User: The target is an N-acetyltransferase domain-containing protein from a marine metagenome.

Target sequence: MNMELKPVTVDDAEFLFDLLKQREGTVNISHKSLPDWKEHIQYVKKHDYQSWDIIWVENTRIGNIYLTKNNEIGIFIDKKFQFHGYGSKALEEFMKKNGKKRYLANINPTNYKSIQFFGKHGFTHIQNTYHKKID

Starting nanobody: QVQLVESGGGLVQAGDSLRLSCAASGRTSSILLMGWFRQAPGKERERVASIWVNSGYTDYADSVKGRFTISRDNAKRTLYLQMNTLKPEDTAVYYCAAVLRRSNLYWGQGTQVTVSS

Backbone model:
Amino acid sequence: MNMELKPVTVDDAEFLFDLLKQREGTVNISHKSLPDWKEHIQYVKKHDYQSWDIIWVENTRIGNIYLTKNNEIGIFIDKKFQFHGYGSKALEEFMKKNGKKRYLANINPTNYKSIQFFGKHGFTHIQNTYHKKID
Amino acid sequence: QVQLVESGGGLVQAGDSLRLSCAASGRTSSILLMGWFRQAPGKERERVASIWVNSGYTDYADSVKGRFTISRDNAKRTLYLQMNTLKPEDTAVYYCAAVLRRSNLYWGQGTQVTVSS
């Protein structure tokens, strides 16, 4: 498989914005509401991730994967390219590339596909996070 | 725009072989990735095999590796799925799919494959 993980640049901003639009309400707790375009561009330019890569297959952007400063992985594959095992391959290459002793994933408890995905790759449940909105 | 038409489905017995075809028409030069998917009654549609048009790179679901072969005839604009050593669990409606360069996803109408024991 000719997969490459390439660091995000501002040239990827439109693709990343389209991926944000595809997300459903099953995202993890660190997910923010959809920003306007100006906010998005600033975030792409000045993000605080340790690593943020575009997943390329056959010279085509198919998704993205990132590592926060707390070693938390997020991954999203463009819906039309899902079902091809690209997420699994990207996760394995990304973890090898970054070389951490432990990785975390924040998963919405209703996101069964993400729970299965990370579980398949050896992630185990360690804690629940609860929130309370103050009116 | 791309239109995809599957054919070659039918009723066969376990152990038999069957070859599915998917004829592509329209703007076929924009196709990046083609694949076969299947949906059994009461189940979600699942990937069977895929092929990247330019490189010829193929990928298969674990359940069909070694039994099924995806291929493409560029001159005829036709995608094939050779299915050998068929099992009753291969029974499903099989769909052809294509991803175009501009991120459009297109589906065929499907062809029924039924494998009796």

Expert: All structures and outcomes here are computed predictions, with no binding measurements behind them.

User: Numbering each chain sequentially, what does the nanobody substitution Trp52 to His do?

Expert: Trp52, in CDR2, lies against the target's Val57, Glu58, Thr60, Phe81 and Tyr86, and hydrogen bonds to that tyrosine. The mutant ranks worse. It has no reliable pose, but histidine is probably too small and polar to cover this patch.

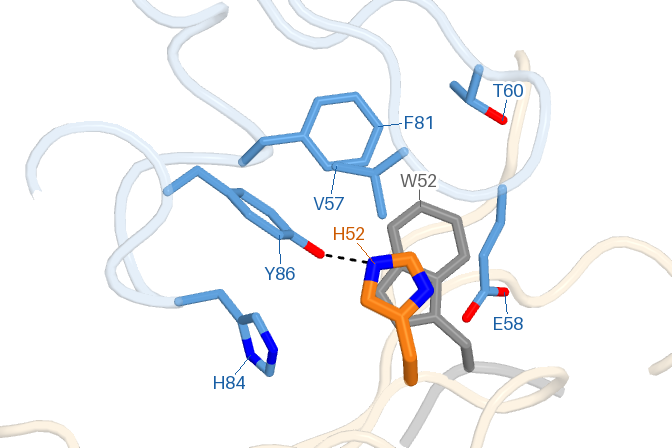
Trp52 to His, old side chain gray and new orange, with target Val57, Glu58, Thr60, Phe81, His84 and Tyr86 in blue. The close-ups each come from a single predicted structure, whose polar contacts are dashed; only those that persist from model to model count as bonds in the text.

User: What about Ser103 to Asp with Asn104 to Tyr?

Expert: In CDR3, Ser103 rests against target Lys80, which Asn104 only grazes. The pair is predicted to weaken binding. Aspartate might seem suited to a lysine, but the complex is too uncertain to show what either substitution does.

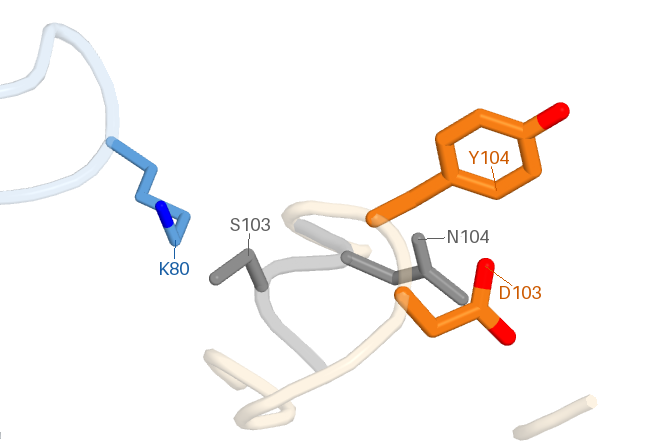
Ser103 to Asp and Asn104 to Tyr, overlaid on the earlier pose beside target Lys80.

User: And Ser55 to Asn?

Expert: Ser55, in CDR2, hydrogen bonds to target Glu58. Computed binding goes down. No dependable pose emerges, though the short hydroxyl may fit beside the carboxylate better than an amide.

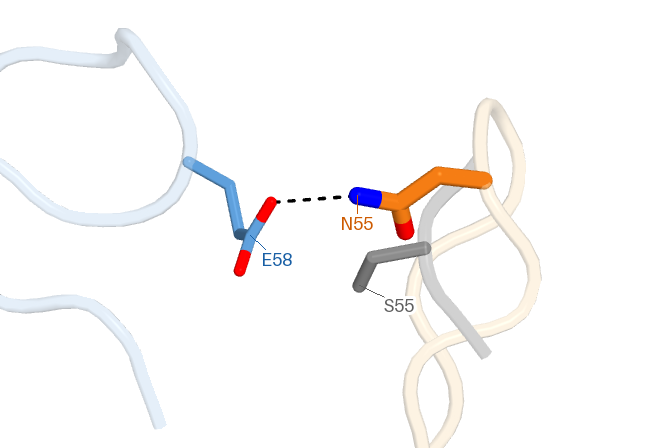
Ser55 to Asn beside target Glu58.

User: What happens with Val99 to Thr?

Expert: Val99, in CDR3, contacts target Lys80 and Phe81. The modelled interface improves greatly, making this the running best. Threonine keeps both contacts and hydrogen bonds to the Lys80 backbone, a likely benefit of adding a hydroxyl without changing shape. Elsewhere, nanobody Phe37 and Tyr57 reach target His84 and Glu58 respectively, while nanobody Arg47 loses its bond to the target's Phe83 backbone.

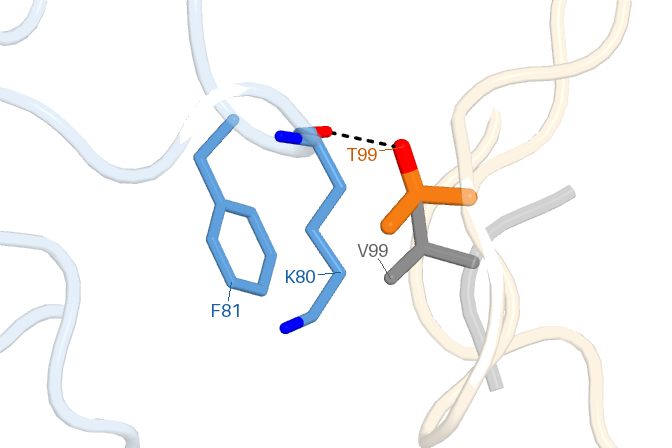
Val99 to Thr with target Lys80 and Phe81.

User: How about Leu100 to Tyr with Leu105 to Gln?

Expert: In CDR3, Leu100 skims target Lys80, and Leu105 leans on target Phe83. This ranks worse than the running best. Tyr100 remains peripheral, while Gln105 leaves Phe83 and only brushes target Lys80 and His84. Lost hydrophobic contact may contribute, but either substitution could be responsible.

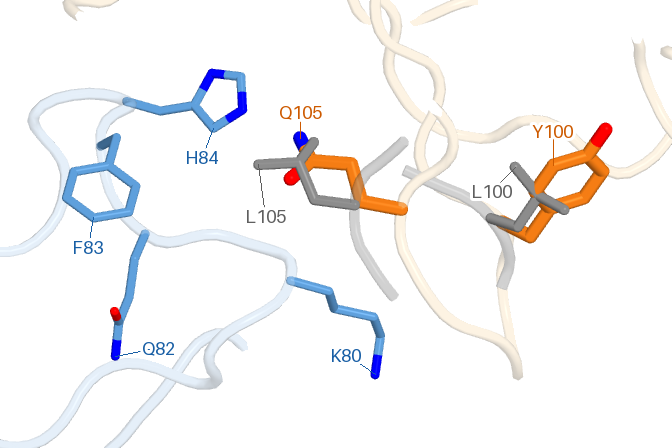
Leu100 to Tyr and Leu105 to Gln with target Lys80, Gln82, Phe83 and His84.

User: And Leu32 to Gly with Ser55 to Pro?

Expert: Leu32, in CDR1, touches target Phe81, and Ser55 bonds to target Glu58. Computed binding drops sharply, with no trustworthy pose. Glycine removes a hydrophobic side chain, while proline removes a hydroxyl and constrains the loop; either could hurt.

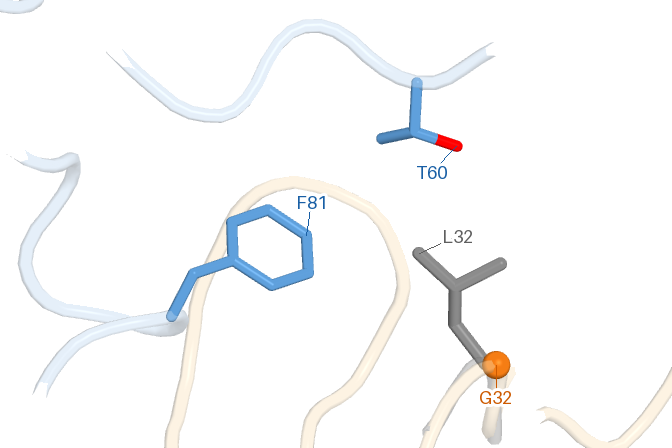
Leu32 to Gly, overlaid on the earlier pose near target Thr60 and Phe81.

User: What does Leu33 to Ile do?

Expert: Leu33, in CDR1, sits against target Phe81 and His84. The mutant ranks far worse. Ile33 keeps Phe81 but loses His84, and nanobody Trp52 loses contact with Phe81. Branching closer to the backbone probably disturbs how these neighbours fit together.

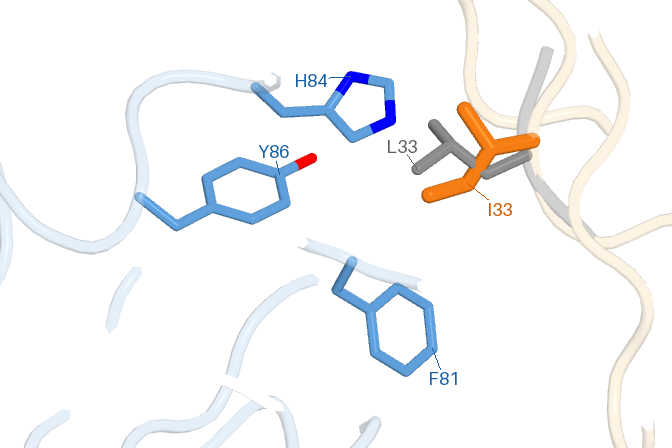
Leu33 to Ile with target Phe81, His84 and Tyr86.

User: What about Leu33 to Ser with Trp52 to His?

Expert: Both original residues contact target Phe81. Leu33 also meets His84, and Trp52's broad target patch now includes Ile62. The pair is predicted to impair binding severely. The nanobody's placement is uncertain, plausibly because two smaller, polar side chains bury too little hydrophobic surface.

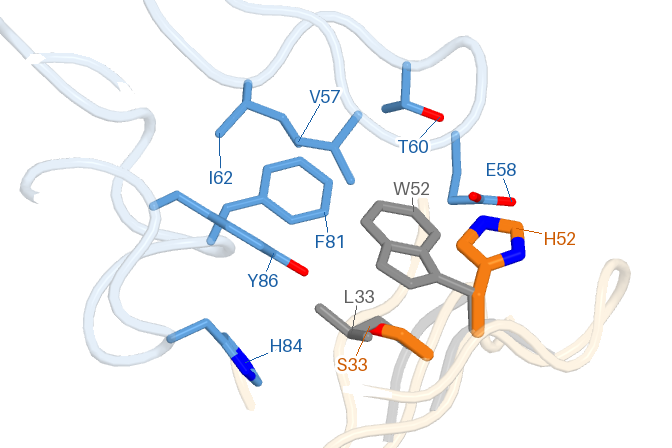
Leu33 to Ser and Trp52 to His, overlaid on the earlier pose with target residues including Phe81, His84 and Tyr86.

User: And Ser29 to Phe?

Expert: Ser29, in CDR1, has no lasting target contact. Computed binding is essentially unchanged, so serine stays. Phenylalanine finds no steady partner either, presumably being too far away.

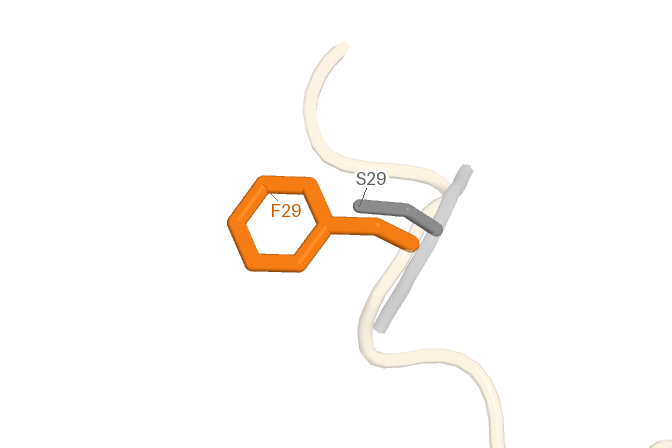
Ser29 to Phe, with no target residue near enough to draw.

User: How does Asn104 to Gly fare?

Expert: Asn104 makes only glancing contact with target Lys80. The substitution is predicted to strengthen binding and joins Thr99 in the running best. Gly104 is just as peripheral, so contacts do not explain the gain. Glycine may let CDR3 bend more comfortably.

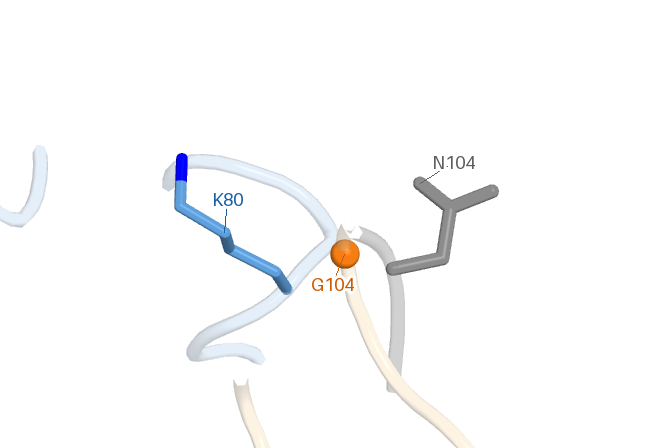
Asn104 to Gly near target Lys80.

User: What about Thr99 to Ile?

Expert: Thr99 touches target Lys80 and Phe81 and bonds to the Lys80 backbone. The modelled interface deteriorates badly. Isoleucine keeps both contacts but loses the hydrogen bond, while nanobody Trp52 and Leu105 lose their packing against target Tyr86 and Phe83 respectively. The missing hydroxyl and extra bulk probably both matter.

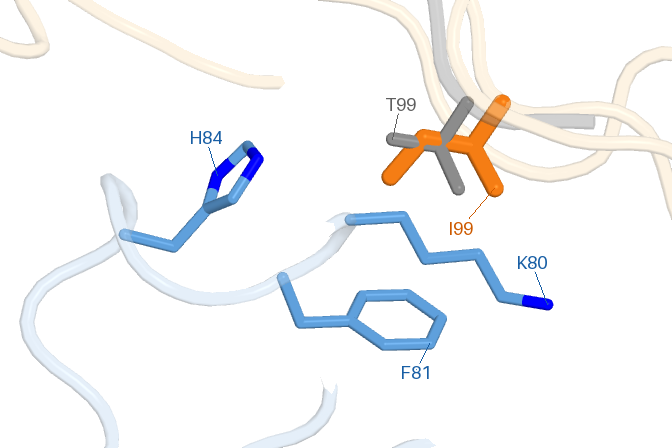
Thr99 to Ile with target Lys80, Phe81 and His84.

User: And Tyr57 to Leu with Arg101 to Ser?

Expert: Tyr57, in CDR2, contacts target Met1 and Glu58 and bonds to the Met1 backbone. Arg101, in CDR3, grazes target Lys80. The mutant ranks about the same and is not kept. Leu57 retains only Glu58, Ser101 stays marginal, and nanobody Trp52 loses packing against target Tyr86. The tyrosine's hold on Met1 seems dispensable.

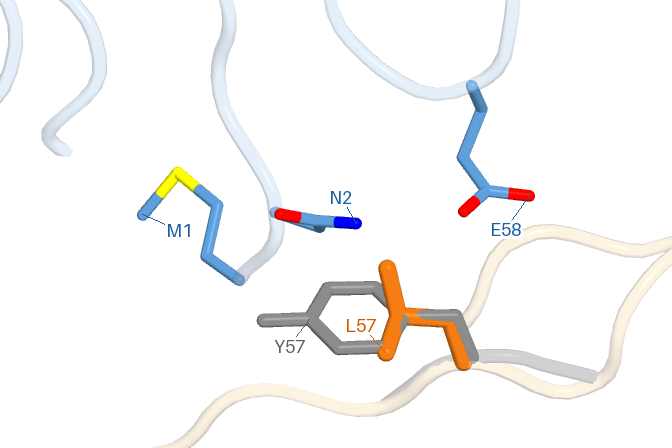
Tyr57 to Leu with target Met1, Asn2 and Glu58.

User: What happens with Ser50 to Ala plus Tyr57 to Asn?

Expert: Ser50, in CDR2, hardly reaches target His84, while Tyr57 engages target Met1 and Glu58. Computed binding goes up, and both substitutions enter the running best. Ala50 remains marginal, Asn57 leaves Met1 and hydrogen bonds to Glu58, and nanobody Asp59 now contacts Met1. An amide donor plausibly suits the acidic Glu58, but neither substitution can be credited alone.

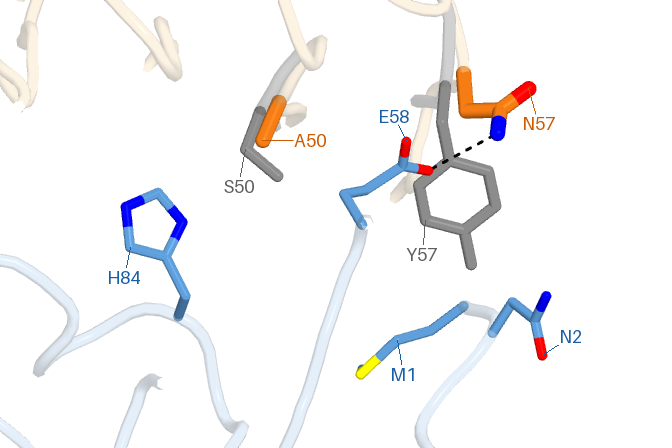
Ser50 to Ala and Tyr57 to Asn with target Met1, Asn2, Glu58 and His84.

User: What about Leu105 to Gln by itself?

Expert: Leu105 now lies against target Lys80 and Phe83. Predicted binding holds level, and leucine stays. Gln105 keeps Lys80 and trades Phe83 for a hydrogen bond to the target's Gln82 backbone, perhaps an even exchange. This casts suspicion on Tyr100 in the earlier pair, although the surrounding sequence has since changed.

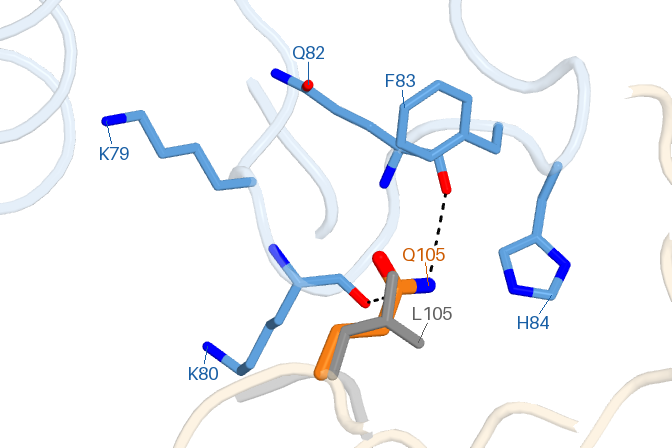
Leu105 to Gln with target Lys80, Gln82, Phe83 and their neighbours.

User: And Thr99 to Asn?

Expert: Thr99 still contacts target Lys80 and Phe81 and makes its backbone bond. The mutant ranks far worse. Asn99 preserves the bond and the Phe81 contact but no longer nestles against Lys80, and nanobody Trp52 loses Phe81. The hydrogen bond apparently needs threonine's compact, branched shape alongside it.

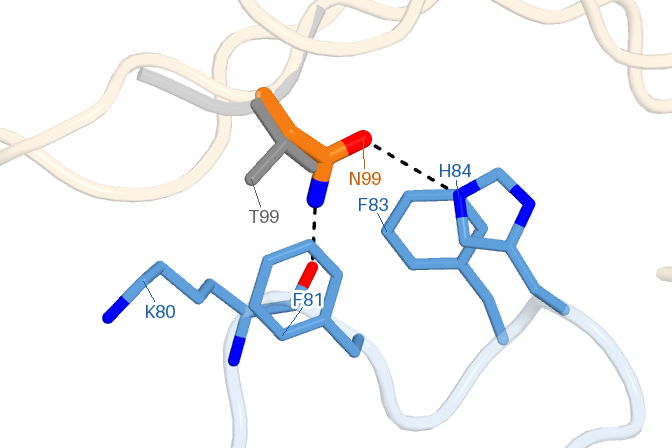
Thr99 to Asn with target Lys80, Phe81, Phe83 and His84.

User: How about Arg101 to Lys with Leu105 to Gln?

Expert: Arg101 skims target Lys80, while Leu105 contacts Lys80 and Phe83. Computed binding scarcely moves, leaving the running best in place. Lys101 stays positive and peripheral, and Gln105 again swaps Phe83 for the target's Gln82 backbone, which probably balances out.

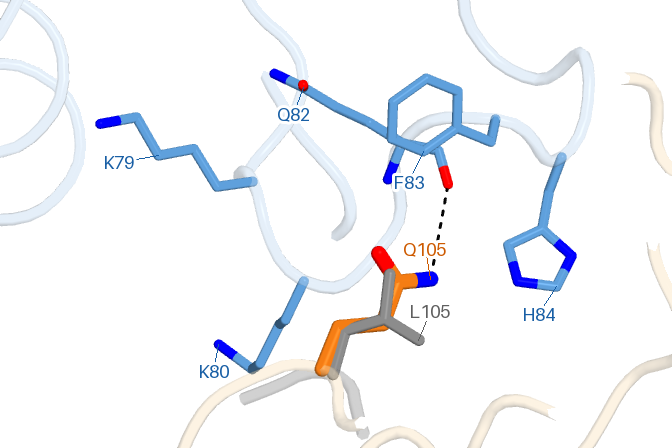
Leu105 to Gln beside target Lys79, Lys80, Gln82, Phe83 and His84.

User: Which design is best overall?

Expert: It combines Ser50 to Ala, Tyr57 to Asn, Val99 to Thr and Asn104 to Gly. It ranks far better than the start and has a confidently predicted interface.

Final nanobody: QVQLVESGGGLVQAGDSLRLSCAASGRTSSILLMGWFRQAPGKERERVAAIWVNSGNTDYADSVKGRFTISRDNAKRTLYLQMNTLKPEDTAVYYCAATLRRSGLYWGQGTQVTVSS

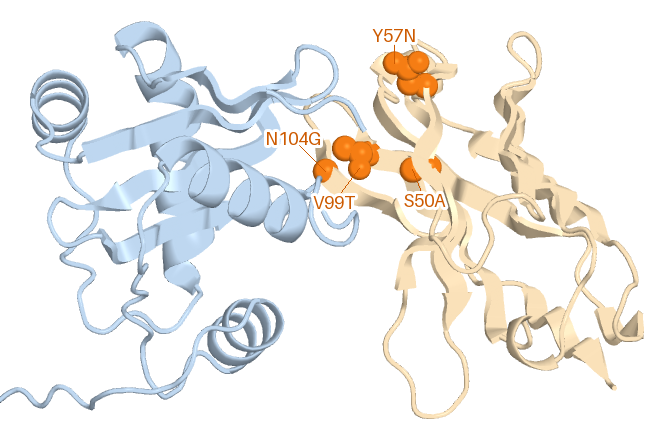
The final complex, target pale blue and nanobody pale orange, with substituted side chains as orange spheres.

User: What does this target want from a binder?

Expert: The predictions favor closely fitted hydrophobic side chains around target Phe81 and His84, with leucine at nanobody position 33 and tryptophan at 52. At 99 they favor threonine, which both fits and bonds to the target's Lys80 backbone. Small donors, Ser55 and Asn57, suit target Glu58, though Asn57's benefit is seen only alongside Ala50. Glycine is preferred at 104, and 105 accepts leucine or glutamine.

In support, nanobody Phe37 meets target Phe83 and His84, while nanobody Glu44, Arg47 and Asp59 hydrogen bond to target Gln116, the His84 backbone and the Met1 backbone respectively.

The predictions argue against histidine at 52, asparagine at 55, isoleucine at 33, and isoleucine or asparagine at 99. At these positions, even a chemically similar side chain can spoil the modelled fit.